# Mutating an antibody Fv against a bacterial response regulator

An arginine projects from a helix of the target, a bacterial response regulator, and a tryptophan of the starting antibody rests against it.

Target sequence: MHNPEKKILAVVADLFFSVKIAETAKKAGIALEFVTNGEAVMGKAKDGPCLIIFDLNFDAVEPLRLLRELKADTETRDISLLGYLSHVQADLKREAEATGCDAVMARSAFSMNLPQILKRHAGIP

Starting Fv: VH: QVQLKESGPDLVQPSQTLSLTCTVSGFSLDGEHAHWVRQPPGKGLEWVGTLIWIDFAYYNSALKSRLSISRDTSKNQVFLKLSSLETEDTAMYYCTRKNKGHYNNRILVYWGQGTSVTVSS VL: DIQMTQTTSSLSASLGDRVTFSCRASQDISAHLNWYQQKPDGTVKLLIFYSSDLQSGVPSRFSGSGSGTDYSLTIANLEQEDFATYFCQQSLSSILTFGSGTKLEIK

Modelled complex:
């Protein structure tokens, strides 16, 4: 059974990555929603997205706090969480991984693998 | 049914490289996560590493410099390579994976029978 | 890394007994705690996930509880097949860790 309408949330405000993510999702036919208000993330996560992408440098939403909340809530703790950051932020990477982020990637690796990331999480081969 | 089977040499020498294969059957591999866990004789379970869907791996920090986990999706196989073997690497090696669905990727639902590896001079 | 501590290396009990296994995490793991049974022949089986959720096919005499850093596995009405080694494992971090295990032996 195919599930073509799975949704991805992107907690991203950076213009370059917002455009790149939106274009990649559109080309792949993948439903994607940007969330730039940290208070809205938990409510939208309860709609059951297949993936949430975090720019871990989007300080205004407090990404590490959101990761902890998502992992603590029985309705959202199974959602796949992916974060990206600057490659020099080893302490932030370690914190995100310890907080339950399923994958933490440098910005360059995230950008390079973006089509595969979206495709696999939306169930597209 | 999903089945996992570990295979490889049962006796290897120090300083050599261990190569193990986990063959997955009864289920279509599609961005599968796979874990390796080992148990030295008389000791507890020790996580070795995890390969996730994008050929990205997390490794036990004590083994990281000697360890590589990879896969061949066309053969439904996951591989473990551990270089510069020491006698302390003697253990039963298991491959495991999560359940399909909404469960956390790090809940180890399916376990192989294990393969015994002895590292001896 | 999140350290998992099982301070008791072995327990002795009789058939029909109730036993409790303890596990402590070095930090809050938000109930991301799993329990495994290893039989003497080396086979490993998931019993409990998310601290208290019973895995399909596991008898209801097994139960789990706990939150934060402290977790427990309880077996009521011990049966012959329950004499095995029990491991806790945290599944919050991408770096997985197990407790050292507690062996349940017949008294």
């Amino acid at each position: 059974m195919h599930n073509p309408e799975k949704k991805i949330l992107a907690v991203v405000a950076d213009l370059f990555f917002s455009v790149k993510i939106a274009e990649t999702a559109k080309k792949a036919g993948i439903a994607l929603e940007f969330v730039t208000n940290g208070e809205a993330v938990m409510g939208k996560a309860k709609d059951g997205p297949c993936l949430i992408i975090f720019d871990l440098n989007f300080d205004a939403v407090e990404p590490l706090r959101l990761l902890r909340e998502l992992k603590a809530d029985t309705e959202t703790r199974d959602i796949s969480l992916l974060g990206y950051l600057s490659h020099v932020q080893a302490d932030l990477k370690r914190e995100a991984e310890a907080t339950g982020c399923d994958a933490v990637m440098a910005r360059s690796a995230f950008s390079m693998n973006l089509p595969q990331i979206l495709k696999r999480h939306a169930g597209i081969p | 049914q999903v089945q996992l089977k570990e295979s490889g040499p049962d006796l290897v020498q120090p300083s050599q490289t261990l190569s193990l294969t986990c063959t997955v059957s009864g289920f279509s591999l599609d961005g599968e996560h796979a874990h390796w866990v080992r148990q030295p004789p008389g000791k507890g379970l020790e996580w070795v590493g995890t390969l996730i869907w994008i050929d990205f791996a997390y490794y036990n920090s004590a083994l990281k410099s000697r360890l590589s986990i990879s896969r061949d999706t066309s053969k439904n196989q996951v591989f473990l390579k551990l270089s510069s073997l020491e006698t302390e690497d003697t253990a039963m090696y298991y491959c495991t994976r999560k359940n399909k669905g909404h469960y956390n990727n790090r809940i180890l639902v399916y376990w192989g029978q294990g393969t015994s590896v002895t590292v001896s001079s | 890394d999140i350290q998992m501590t099982q301070t008791t290396s072995s327990l002795s009990a009789s058939l029909g007994d109730r036993v409790t296994f303890s596990c402590r995490a070095s930090q809050d793991i938000s109930a991301h705690l799993n329990w495994y049974q290893q039989k003497p022949d080396g086979t490993v089986k998931l019993l409990i996930f998310y601290s208290s959720d019973l895995q399909s096919g596991v008898p209801s005499r097994f139960s789990g509880s706990g939150s934060g850093t402290d977790y427990s596995l309880t077996i009521a009405n011990l049966e012959q097949e329950d004499f095995a080694t029990y491991f806790c494992q945290q599944s919050l971090s991408s770096i997985l860790t197990f407790g050292s295990g507690t062996k349940l032996e017949i008294k």

That arginine is target R120, and the tryptophan is W53 of the heavy chain (HC). The HC and light chain (LC) are each numbered sequentially. Every structure and binding change here comes from a model's prediction for the variant, and none is measured. Each variant is compared with the parent, the best design so far.

## LC L92T

LC L92, in CDR-L3, lies against target K71, T99 and G100. With threonine there, computed binding drops sharply. The model cannot place this variant reliably, but a shorter, more polar side chain probably gives up leucine's hydrophobic contact with the lysine stem and its neighbours.

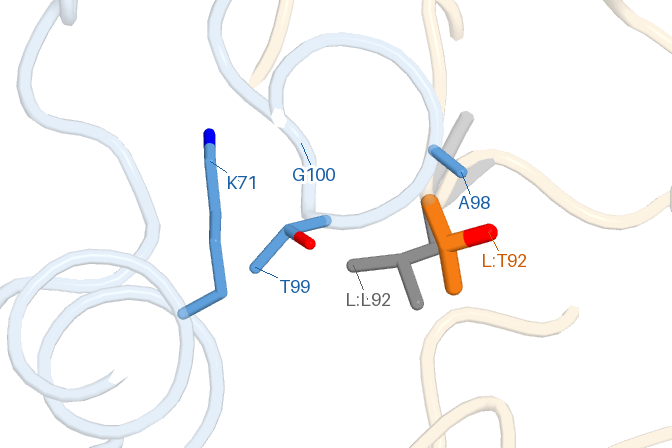
LC L92T overlaid on the parent's pose near target K71, A98, T99 and G100, with the old side chain gray, the new one orange and target residues blue. Here and below, any dashes link polar atoms that lie close in one sampled model; only those that persist from model to model count as bonds in the text.

## HC Y103F

This mutation removes the hydroxyl from a CDR-H3 tyrosine that only grazes target D78. The variant performs about like the parent in silico. The phenyl ring sits against target S80, R120 and H121, yet these contacts bring no evident advantage.

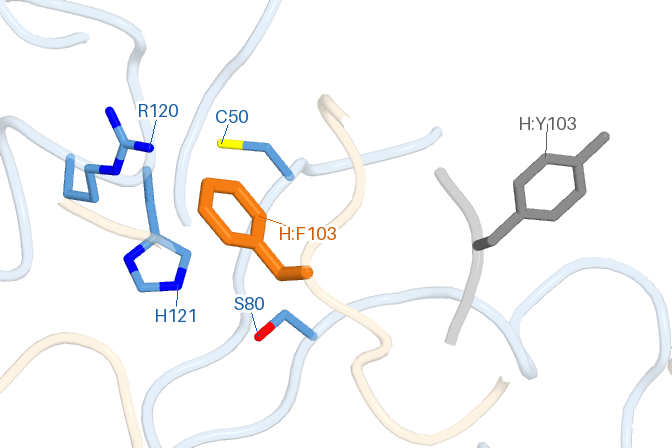
HC Y103F near target C50, S80, R120 and H121, with the parent overlaid on the variant's pose.

## LC Y50D

In CDR-L2, LC Y50 covers target R77 and D78 and hydrogen-bonds to D78. Aspartate is predicted to weaken binding severely, and no dependable pose emerges. Losing the ring while bringing a negative charge close to D78 is a plausible cause.

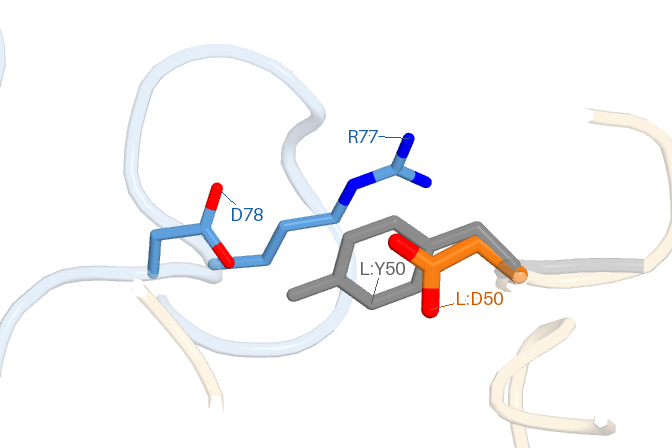
LC Y50D overlaid on the parent's pose beside target R77 and D78.

## LC S94Y

LC S94, in CDR-L3, forms a backbone-to-backbone hydrogen bond with target E97 and also bonds to the backbone of target C101. The tyrosine variant underperforms badly in silico.

The new side chain contacts and hydrogen-bonds to E97, and LC Q27 reaches the backbone of target A98. However, the serine's backbone interactions disappear, HC Y58 no longer rests on E97, and HC I54 leaves target M105. The bulky ring seems to disturb how both chains sit.

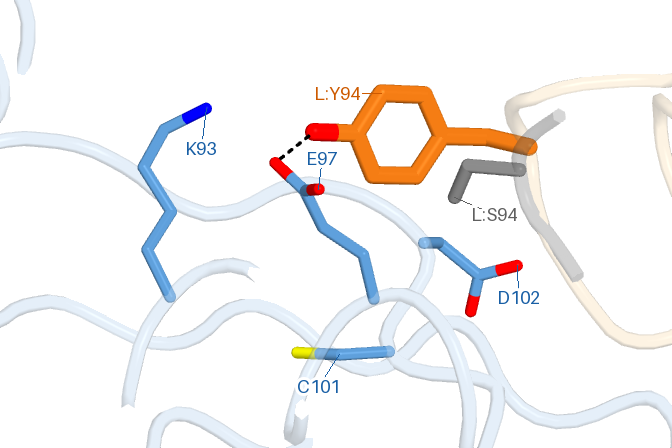
LC S94Y with target K93, E97, C101 and D102.

## HC Y58F

HC Y58, in CDR-H2, leans on target E97 and hydrogen-bonds to the backbone of V104, in a target strand. Computed binding falls steeply with phenylalanine, which yields no trustworthy pose. Only the hydroxyl is removed, so its bond to the strand is likely an important anchor.

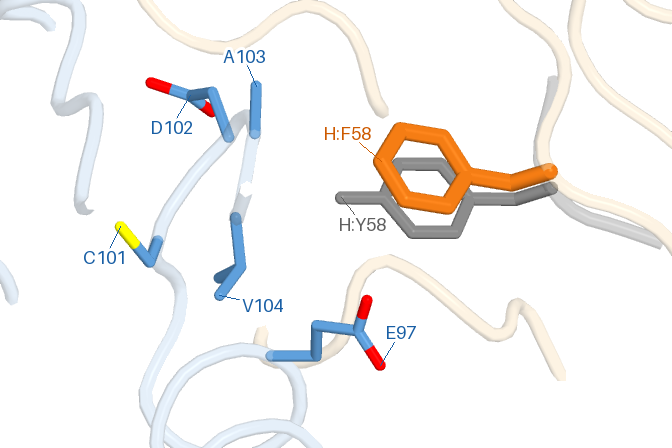
HC Y58F overlaid on the parent's pose near target E97 and C101 through V104.

## HC F56Y

Here a hydroxyl is added to a CDR-H2 ring that just brushes target V104. Predicted binding holds steady. The tyrosine only skims target V104 and M105, apparently finding no useful partner.

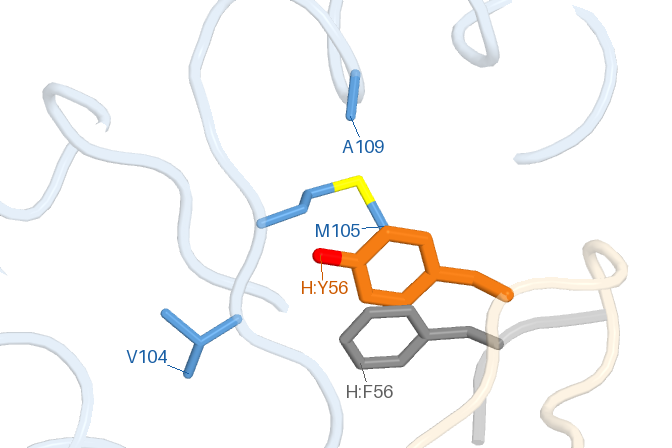
HC F56Y near target V104, M105 and A109.

## LC S94N

Asparagine replaces the serine that bonds to the backbones of target E97 and C101. The variant is level with the parent in silico. The C101 bond remains and the E97 bond goes, while HC Y103 picks up contact with target C50 and a backbone hydrogen bond to target D78. Asparagine presumably fits where tyrosine is too large.

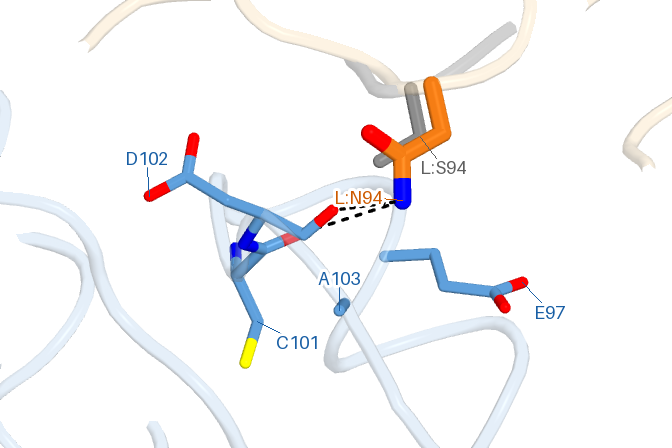
LC S94N with target E97, C101, D102 and A103.

## LC S30D

LC S30, in CDR-L1, touches target A72. Aspartate sends computed binding far down, leaving the pose uncertain. The contacts do not explain this, since nearby target R68 and K71 might be expected to welcome an acid.

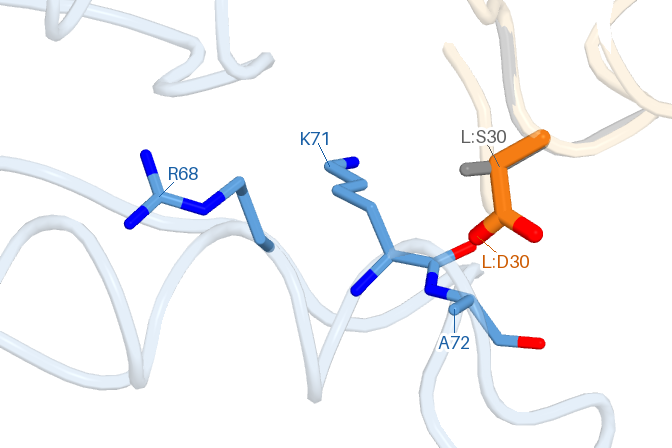
LC S30D overlaid on the parent's pose near target R68, K71 and A72.

## LC S30Q

The same serine beside target A72 now becomes glutamine. Computed binding is essentially unchanged. Glutamine keeps the A72 contact and adds a hydrogen bond to the backbone of target R68. Since a longer neutral residue fits, aspartate's problem may be its charge or geometry rather than its size.

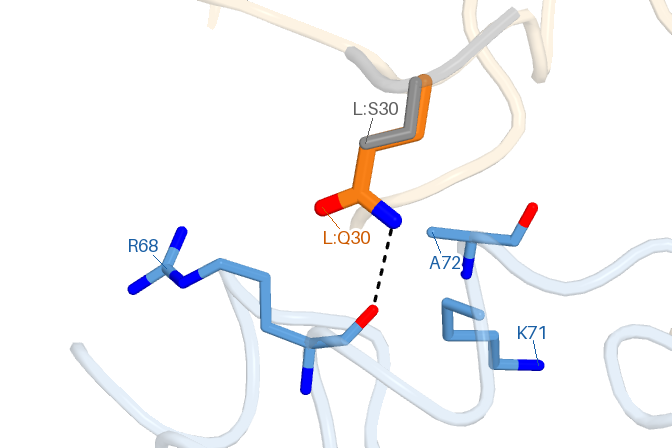
LC S30Q with target R68, K71 and A72.

## HC H102G

This mutation strips the side chain from a CDR-H3 histidine in marginal contact with target D78. The model predicts no real change in binding. Glycine makes no persistent target contact, suggesting that the histidine contributes little in this parent.

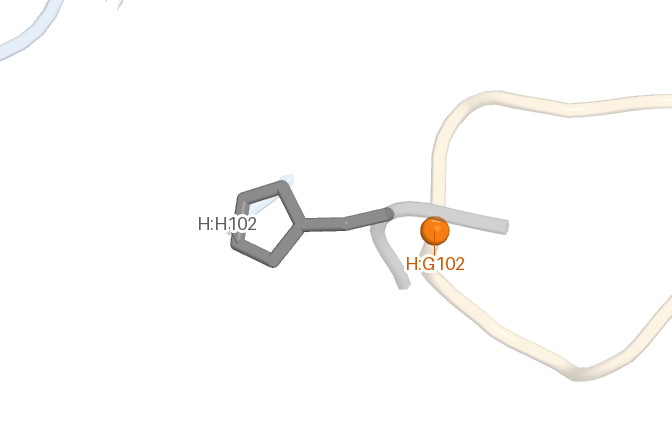
HC H102G, with the parent overlaid on the variant's pose and no target residue near enough to draw.

## HC I54F

HC I54, in CDR-H2, sits against target M105 and Q116. Phenylalanine is predicted to strengthen binding, and this variant becomes the parent.

The ring keeps those partners and extends to target L82, A103, N113 and I117. It likely fills a largely hydrophobic hollow between the strands and helix that isoleucine only partly occupies. Elsewhere, HC W53 gains a hydrogen bond to the backbone of target I117, HC H102 bonds to target D78, and HC Y103 meets target C50. LC S94 loses its bond to target C101.

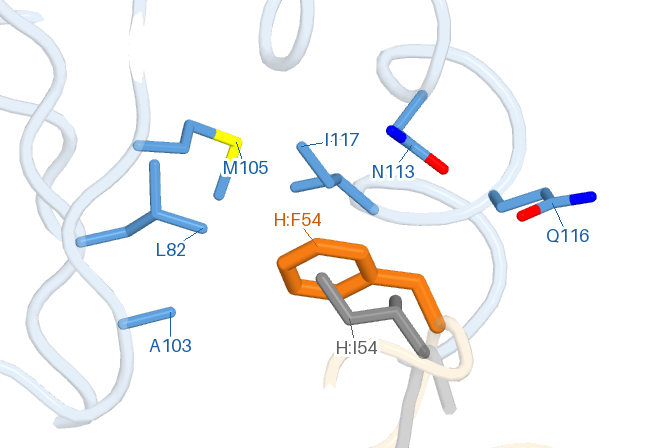
HC I54F among target L82, A103, M105, N113, Q116 and I117.

## HC N104R

HC N104, in CDR-H3, meets target D78 through a backbone-to-backbone hydrogen bond. With arginine, computed binding goes up, so the mutation is carried forward alongside HC I54F.

Arginine lies along D78 and forms a salt bridge with it, and this charge pairing probably drives the gain. Neighbouring contacts shift too. HC H102 trades its D78 bond for a backbone hydrogen bond to target S80, HC Y103 moves from target C50 to D78, and HC W53 exchanges packing against target I117 for L51.

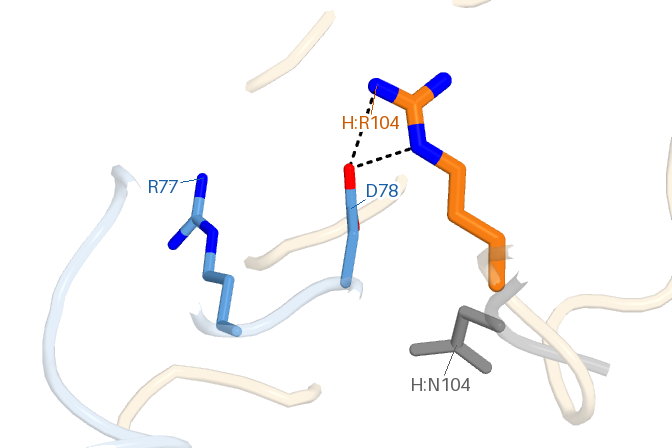
HC N104R beside target R77 and D78.

## LC S94A

In the current parent, LC S94 holds target E97 through its backbone alone. The alanine variant matches the parent in silico. That hydrogen bond survives, so the hydroxyl appears dispensable, consistent with a position that mainly needs a compact residue.

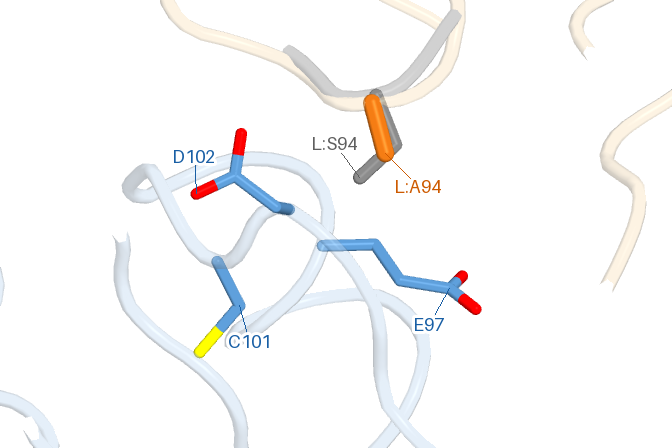
LC S94A with target E97, C101 and D102.

## HC G31N

HC G31, in CDR-H1, has only glancing contact with target R120. Asparagine leaves predicted binding about where it was. It too scarcely reaches R120, so the position seems peripheral.

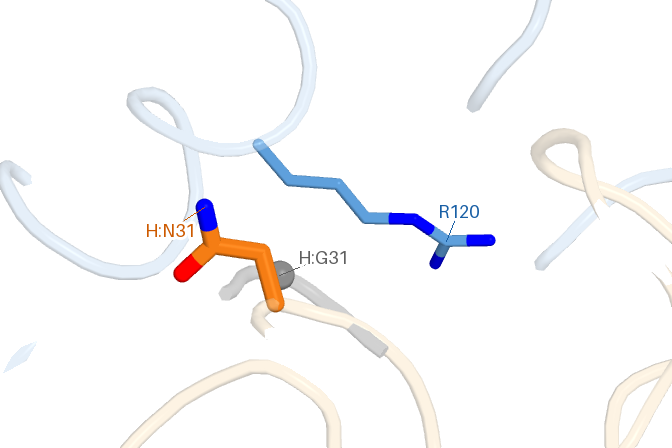
HC G31N near target R120.

## HC W53Y

HC W53, in CDR-H2, now contacts target L51, S80, L82, D102 and R120 and hydrogen-bonds to the backbone of target I117. Tyrosine neither outperforms nor underperforms it appreciably in silico, and the parent stays.

The smaller ring settles against target I117, R120 and H121, while LC S94 gains packing and a hydrogen bond at target E97. These new contacts may offset the lost ones.

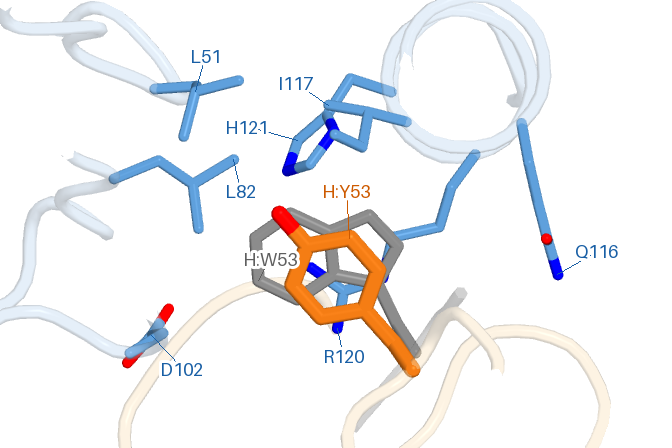
HC W53Y with target L51, L82, D102, Q116, I117, R120 and H121.

## The resulting design

The best design carries HC I54F and HC N104R. Its computed binding is far above that of the starting Fv, and its interface is modelled with confidence.

Final Fv: VH: QVQLKESGPDLVQPSQTLSLTCTVSGFSLDGEHAHWVRQPPGKGLEWVGTLIWFDFAYYNSALKSRLSISRDTSKNQVFLKLSSLETEDTAMYYCTRKNKGHYRNRILVYWGQGTSVTVSS VL: DIQMTQTTSSLSASLGDRVTFSCRASQDISAHLNWYQQKPDGTVKLLIFYSSDLQSGVPSRFSGSGSGTDYSLTIANLEQEDFATYFCQQSLSSILTFGSGTKLEIK

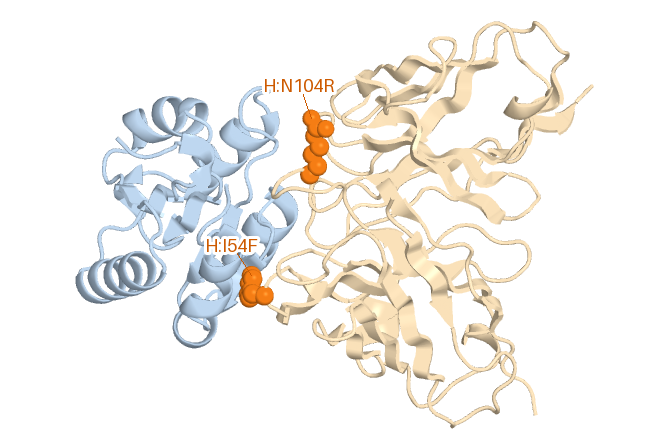
The final complex, with the target pale blue, the binder pale orange and side chains that differ from the start as orange spheres.

## What this target wants

The predictions favor aromatic rings from CDR-H2. Phenylalanine suits HC 54, in the hollow around target L82, A103, M105 and I117, and either tryptophan or tyrosine serves at HC 53, against target R120. HC 58 needs its tyrosine hydroxyl, apparently for the backbone of target V104.

At the target's R77–D78 loop, they favor arginine at HC 104 and tyrosine at LC 50. The modelled salt bridges from LC D53 to target R77 and from HC R106 to target D102 also show charge complementarity, though neither is tested by mutation. CDR-L3 does best with leucine at LC 92, against target K71 and T99, and a compact residue at LC 94, beside target E97.

The changes to avoid, by these predictions, are aspartate at LC 30 or LC 50, threonine at LC 92, a bulky ring at LC 94 and loss of the HC Y58 hydroxyl. The substitutions tried at HC 31, 56, 102 and 103 are tolerated in their respective parents but bring no computed gain.